# Reshaping a Minibinder on the Nuclease YqgF

## The target and its site

The target was the bacterial pre-16S rRNA-processing nuclease YqgF, possibly only one domain of it. This enzyme helps trim the precursor of 16S ribosomal RNA.

Target sequence: MTTEKRRWILAIDPGRAKVGYAQVYDDFSHGEMGVAELTGLSSVLKKFCKNTEDPPFAIVVGSGTASNIICKLFKNMDTGISIKFQNEKNTTLMARERYFEENPPKGLFKLIPRGLLSPGEAIDGYAAWIIGEKYMKELSKA

The binder was a minibinder of 63 residues, built mainly from helices.

Starting binder sequence: MKLSEEELEMALETMYRLIQLRERGEIDVDLDSMSSDELTRFLLEVYRRVRRNGGAAIAALLQ

Predicted structure:
Amino acid sequence: MTTEKRRWILAIDPGRAKVGYAQVYDDFSHGEMGVAELTGLSSVLKKFCKNTEDPPFAIVVGSGTASNIICKLFKNMDTGISIKFQNEKNTTLMARERYFEENPPKGLFKLIPRGLLSPGEAIDGYAAWIIGEKYMKELSKA
Amino acid sequence: MKLSEEELEMALETMYRLIQLRERGEIDVDLDSMSSDELTRFLLEVYRRVRRNGGAAIAALLQ
């Protein structure tokens, strides 16, 4: 069977000081995922969108205070990649759940109810994954 | 208009600084109604003015 590479998008979750990012594939799995400083966002775009044999077919920006501004700035970049907006609510709750599924509490922290534990800054990468997943699920239903 | 990677970083830095000041009630700026070109020029101009005058009084620079 001849197959093409899985298509993917670069999902962006713009936080207040940090930006979550994730490669999200059309089977809803994630590739590279992480958190960058605001000033590192251009490096994230360069890494995934420039001088690559496997670029994303879209950059998907999640809802947030800065999202419309970021989309407008990205439109003035010469990437050749579509910029899309994904309105997604409750990503924080879902991101916490996925974080703890992949990173279960250890030692005495197992005794603390999960609602009282803090996943820290890593949650932003998981939020970006959820944003991309929703975009891909909506695209597959069209 | 085409935005370099360096200019993107400058614009993003300025954007987040303006948003923080607005949330604190220190300035009143509408960043959402501008076109992409207007917004880009505005953010870069604010960045340049802050560099020339220091970062202490962005509110005065927006008047």

Every structure here was modelled, and every verdict on binding came from a computed estimate of the interface, not from an experiment. Whether any of these designs really binds is unknown.

The site lay mostly on two stretches of target helix. One ran from L38 to K46 and the other from N68 to N76, with the loop residues K50, T65, A66, M77 and D78 close by. Its middle was greasy, with L38, L41, I69, I70, L73 and F74. Around that lay lysines (K46, K50, K72, K75) and the polar N76. In the starting model, the binder's helix 1 laid L8, A11, L12 and M15 over the greasy middle. Helix 2 and the loop before it reached K72 and N76, and the loop at the N-terminus met N76, M77 and D78.

Each step below made one swap in the best design so far, called the baseline. A swap was carried forward only if it was predicted to improve on that baseline.

## Helix 2, helix 1 and the loop between them

Step 1 was T40L, in helix 2 of the binder. For binding to the target, T40L was predicted to be harmful, by a wide margin, and the baseline stayed as it was. T40 had hydrogen-bonded to the target's N76. L40 packed against I69 and K72 instead, and the N-terminal loop lost the salt bridge from K2 to D78 and the backbone pairing of L3 with N76. Leucine cannot make a side-chain hydrogen bond, so N76 probably lost a polar partner that the new greasy contact did not replace.

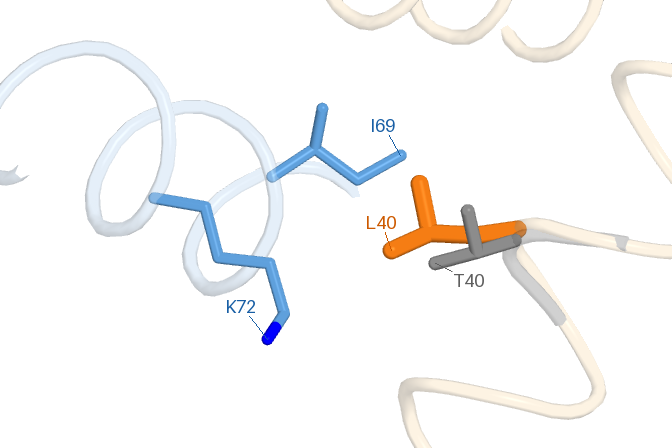
T40L, with the old side chain in gray, the new one in orange and the target's I69 and K72 in blue, and the old binder laid onto the new pose. Each close-up shows one of several predicted models, with close polar atoms joined by dashes; the text goes by what most predictions agree on, which may be fewer bonds.

Step 2 was Y16R, in helix 1 of the binder. Y16R likely favors complex formation, according to the prediction, and it became part of the baseline. The tyrosine had packed on the target's R16, L38 and A66, while the arginine kept only L38. Nearby, the binder's L12 picked up a contact with T39. The contacts do not explain this gain: the new side chain touched less of the target, and it brought a positive charge to a region that already held the target's own R16.

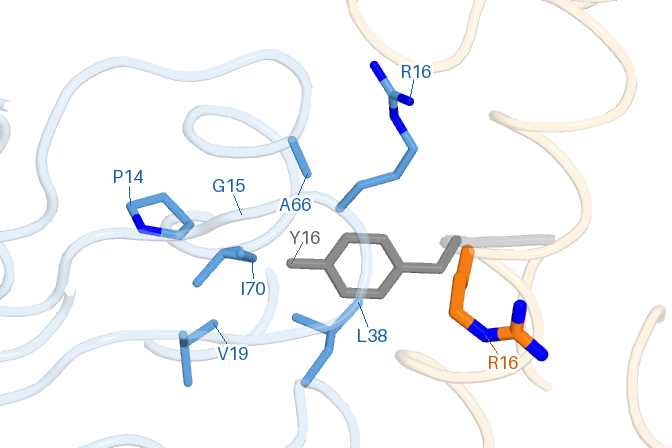
Y16R, shown with the target's P14, G15, R16, V19, L38, A66 and I70.

Step 3 was L31R, in the loop between helices 1 and 2. The L31R mutant should bind the target far less avidly than the baseline, by the same kind of prediction, so L31 was kept. Both side chains packed on the target's I69, but with arginine in place the binder's I19 no longer touched A66. A charged side chain is a poor match for a greasy isoleucine, which may be why keeping the contact was not enough.

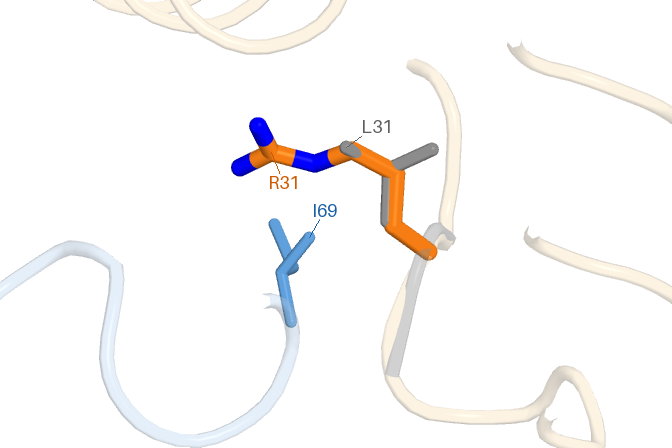
L31R, shown with the target's I69.

## The middle of helix 1

Step 4 was L12W, on the face of helix 1 that looks onto the target. For binding to the target, L12W was predicted to be harmful, again by a wide margin, and it was not carried forward. L12 had packed on T39, L41 and L73. The model could not place the tryptophan reliably, so its contacts cannot be read. Tryptophan is much larger than leucine, and its bulk probably did not fit the space that leucine had filled.

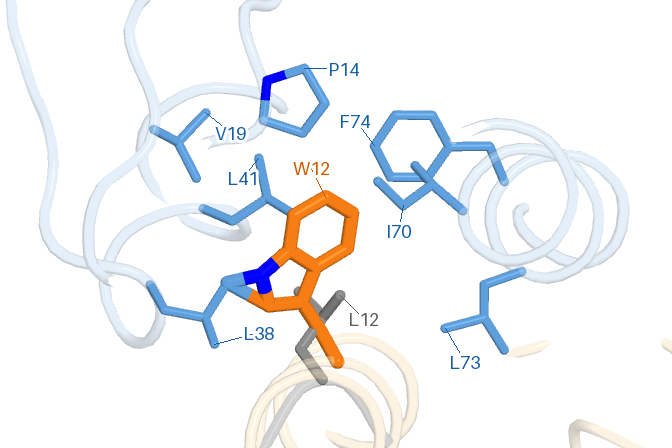
L12W, shown with the target's P14, V19, L38, L41, I70, L73 and F74.

Step 5 was A11L, one residue earlier in the same helix. A11L likely disfavors complex formation, with a large predicted loss, and the baseline kept its alanine. Both A11 and L11 packed on the target's L73. Around them, however, the binder's L3 lost its contacts with L73 and M77, and E5 let go of K46 while touching K50 and M77. The larger side chain probably crowded a place that suited a small one.

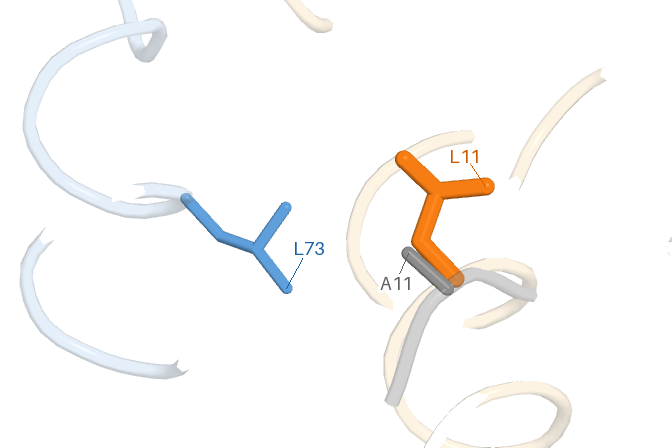
A11L, shown with the target's L73.

## The N-terminal loop and the loop before helix 3

Step 6 was L3I, in the binder's N-terminal loop. The L3I mutant should bind the target more avidly than the baseline, as predicted, and it was carried forward. L3 had packed on L73, N76 and M77 and had paired with N76 backbone to backbone. I3 kept that pairing and its contacts with N76 and M77, but gave up L73, which T40 in helix 2 now touched. Leucine and isoleucine are equally greasy and differ only in shape, so a better fit is possible, though the contacts do not prove it.

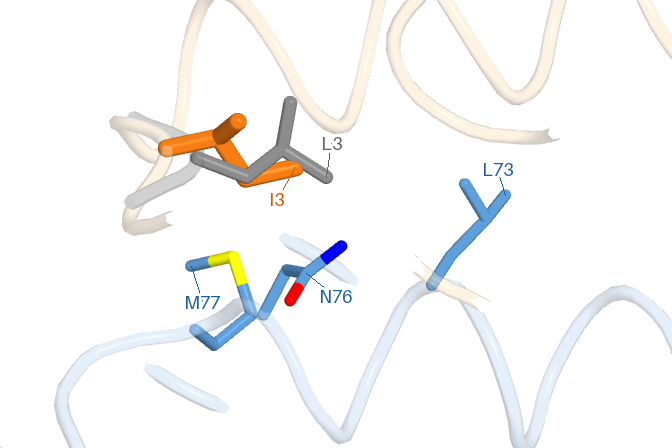
L3I, shown with the target's L73, N76 and M77.

Step 7 was G55T, in the loop leading to helix 3. For binding to the target, G55T was predicted to be inconsequential, and the glycine stayed. Neither residue had a lasting contact with the target. With nothing to gain or lose at the interface, a neutral result is what one would expect.

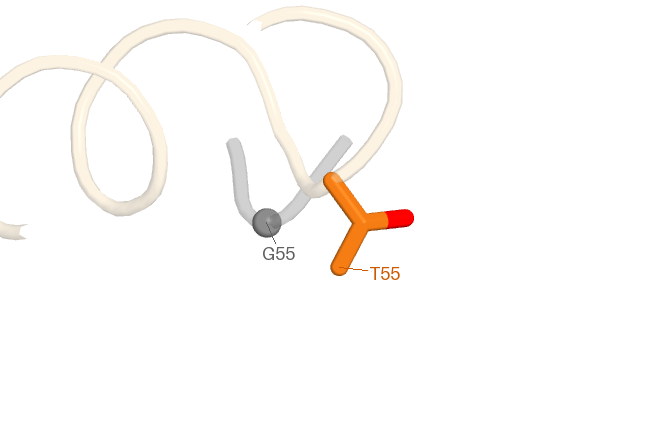
G55T, with the old binder laid onto the new pose and no target residue close enough to draw.

## The connecting loop and the outer faces of the helices

Step 8 was D32E, in the loop between helices 1 and 2. D32E likely leaves complex formation unaffected, by the computed estimate, and the aspartate was retained. Before and after the swap, the backbone of residue 32 hydrogen-bonded to the target's K72. Since that bond does not depend on the side chain, and both side chains are acidic, there was probably little to change.

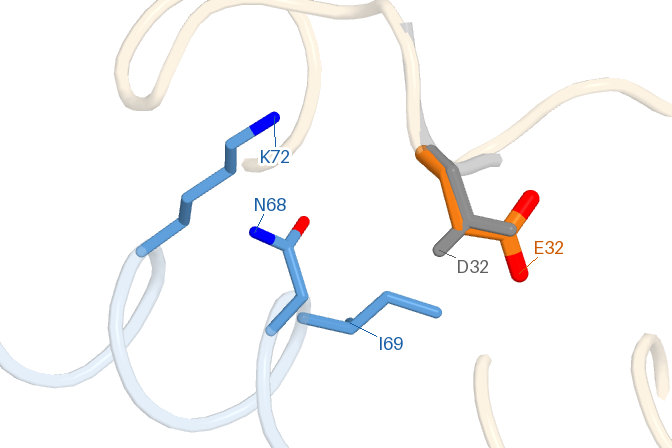
D32E, shown with the target's N68, I69 and K72.

Step 9 was E13K, in helix 1. The E13K mutant should bind the target just as the baseline does, if the prediction holds, and E13 remained. The glutamate had only grazed the target's T39, whereas the lysine packed on it. Reversing the charge made no predicted difference, perhaps because T39 is uncharged and favors neither sign.

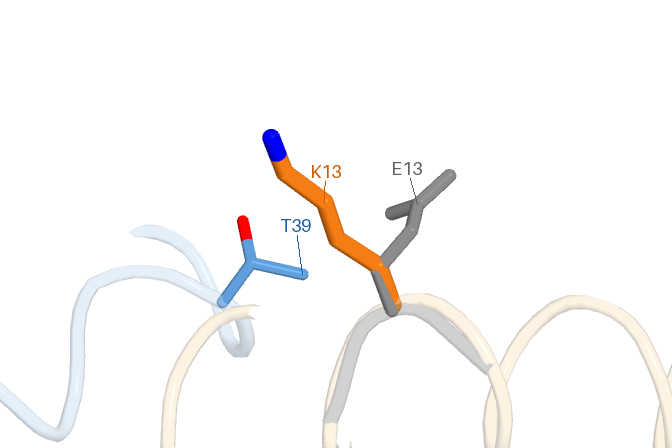
E13K, shown with the target's T39.

Step 10 was L61V, in helix 3. For binding to the target, L61V was predicted to be inconsequential, and the leucine was kept. Neither side chain made lasting contact with the target, and both are greasy, so the swap probably asked little of either the interface or the binder's own fold.

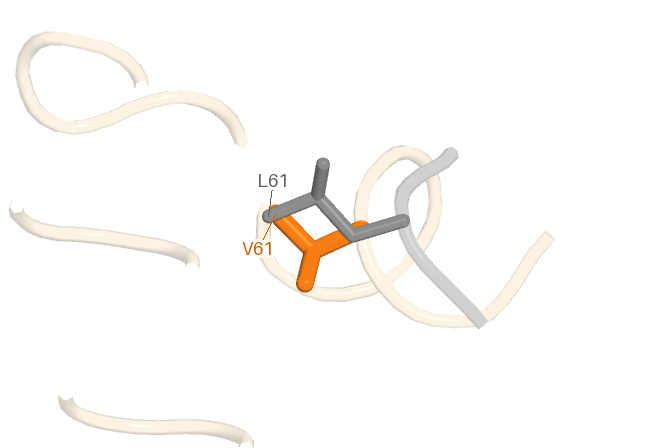
L61V, with no target residue close enough to draw.

Step 11 was L21A, near the end of helix 1. L21A likely leaves complex formation unaffected, in the model's estimate, and L21 stayed. Neither residue touched the target steadily. Elsewhere, the side chain of D32 gained a hydrogen bond to the target's N68, but this brought no predicted benefit. The position's distance from the target probably explains the neutral result.

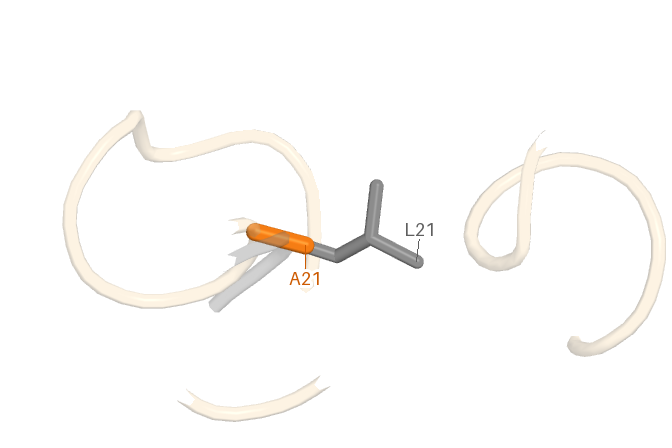
L21A, with no target residue close enough to draw.

## The N-terminal loop and its neighbors

Step 12 was K2N, in the N-terminal loop. The K2N mutant should bind the target just as the baseline does, again as a prediction, and the lysine was kept. K2 had packed on the target's D78, and N2 did the same. Asparagine is polar but uncharged, so a positive charge beside D78 was apparently not essential.

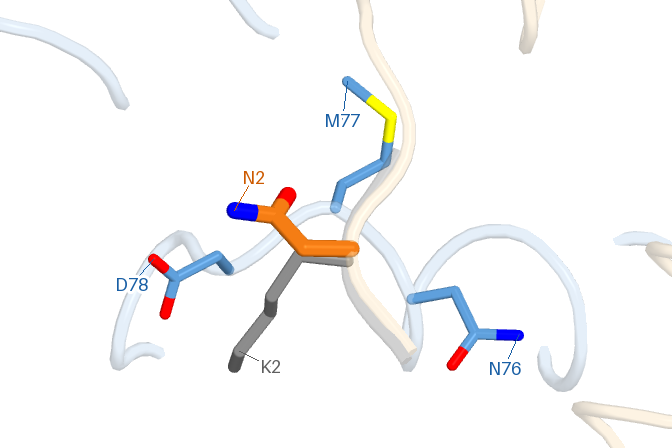
K2N, shown with the target's N76, M77 and D78.

Step 13 was R16N, a return to the position in helix 1 changed in step 2. For binding to the target, R16N was predicted to be inconsequential, and the arginine stayed. Both side chains packed on the target's L38. Asparagine is shorter and uncharged, so the arginine's length and charge were probably not what had helped earlier. What the two share is that they are polar and lack tyrosine's aromatic ring.

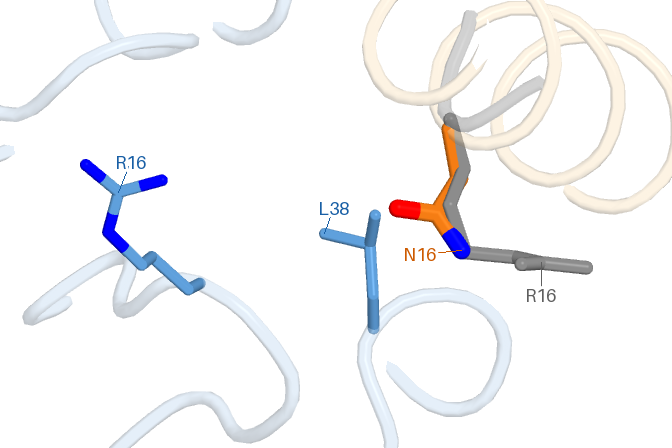
R16N, shown with the target's R16 and L38.

Step 14 was S4N, in the N-terminal loop. S4N likely leaves complex formation unaffected, by prediction, and the serine was retained. Both residues met the target's M77 only glancingly. Nearby, the side chain of K2 gained a hydrogen bond to the backbone of K75, while M1 lost its packing on N76. Serine and asparagine are both small and polar, which fits the lack of change.

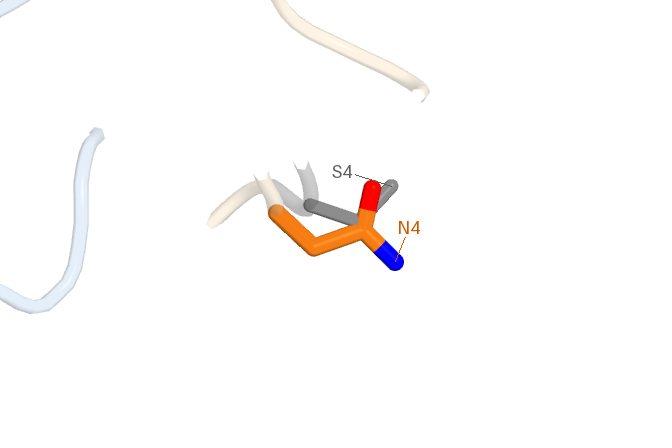
S4N, with no target residue close enough to draw.

Step 15 was S33T, in the loop before helix 2. The S33T mutant should bind the target just as the baseline does, so far as the model can tell, and S33 remained. Serine and threonine each made only a faint contact with the target's K72. Threonine keeps the hydroxyl group and adds little bulk, so there was little reason for a shift.

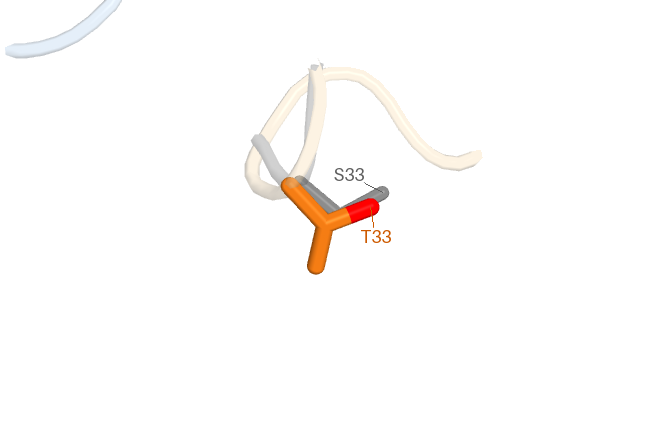
S33T, with no target residue close enough to draw.

## Positions 12 and 2 revisited

Step 16 was L12F, back on the inner face of helix 1. For binding to the target, L12F was predicted to be harmful, by a wide margin, and L12 was kept. The leucine had packed on T39, L41 and L73. The phenylalanine held L41 and L73, left T39, and added I70 and F74. Around it, I3 lost M77, and M15 lost A66 and I70. Like tryptophan, phenylalanine is bulkier than leucine, and it probably pushed neighboring contacts aside.

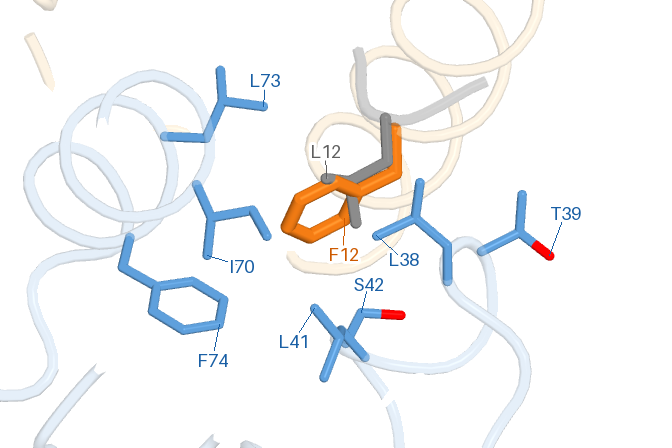
L12F, shown with the target's L38, T39, L41, S42, I70, L73 and F74.

Step 17 was K2L, in the N-terminal loop. K2L likely leaves complex formation unaffected, according to the prediction, and the baseline kept K2. Leucine still packed on the target's D78. Elsewhere, M1 lost its contact with N76, and the side chain of S36 gained a hydrogen bond to the backbone of K72. With lysine, asparagine and leucine all predicted to be equal here, the chemistry of this side chain seems to matter little.

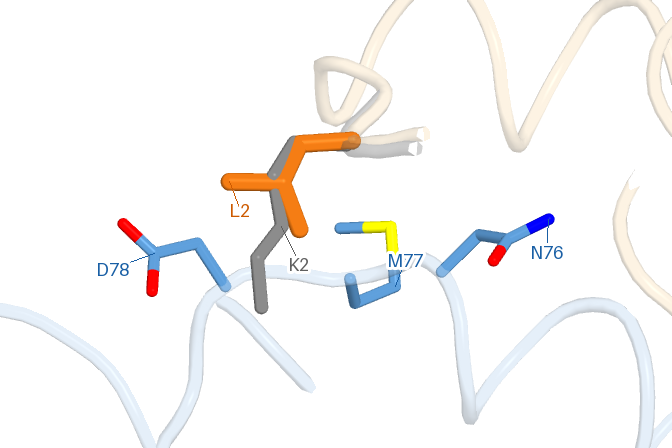
K2L, shown with the target's N76, M77 and D78.

The design left standing was the starting binder with two swaps, Y16R and L3I. It was predicted to bind better than the start.

Final binder sequence: MKISEEELEMALETMRRLIQLRERGEIDVDLDSMSSDELTRFLLEVYRRVRRNGGAAIAALLQ

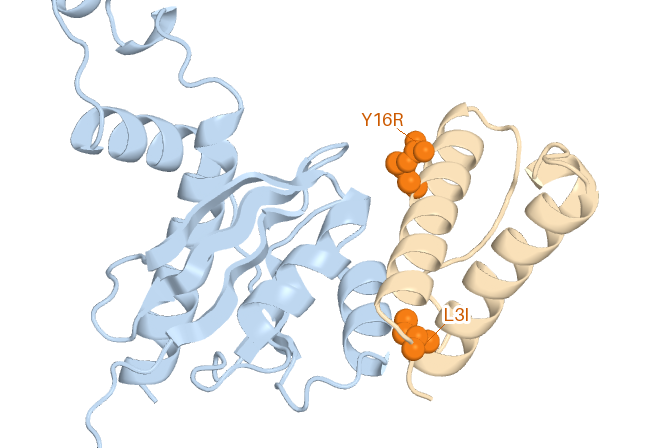
The whole final complex, with the target in pale blue, the binder in pale orange and the side chains that differ from the start as orange spheres.

## What this target wants from a binder

The predictions favor a helix whose greasy face fits closely over L41, L73 and their neighbors on the target. Position 12 calls for leucine, since both larger aromatic residues were predicted to be much worse. Position 11, against L73, calls for something as small as alanine, and leucine there was costly. More greasy surface is therefore not always better: extra contacts did not rescue L12F.

At the edges, the needs differ. Position 31 should stay greasy against I69, as arginine was predicted to do badly there. Position 40 should keep a side chain that can hydrogen-bond to N76; leucine did poorly, though contacts in the N-terminal loop were lost in the same model. Position 3 favors isoleucine over leucine, for reasons the contacts leave open. Position 16 favors arginine or asparagine over tyrosine, which points to a polar, non-aromatic side chain, but only tentatively.

Other positions look more forgiving. Position 2 accepted charged, polar and greasy side chains alike, and position 13 accepted either charge. Position 32 accepted both acids, with its backbone bond to K72 intact. The single swaps tried at 4, 21, 33, 55 and 61 were also neutral, which makes these places candidates for changes made for other reasons.

Several apparent anchors were never tested: L8, M15, L39 and L43 on the greasy surface, E9 bonded to S42, E5 bridged to K50, and D37 bonded to N76. Their contacts suggest keeping them, but no swap has shown what each is worth. The main things to avoid are bulk at positions 11 and 12, charge at 31, and the loss of the polar group at 40.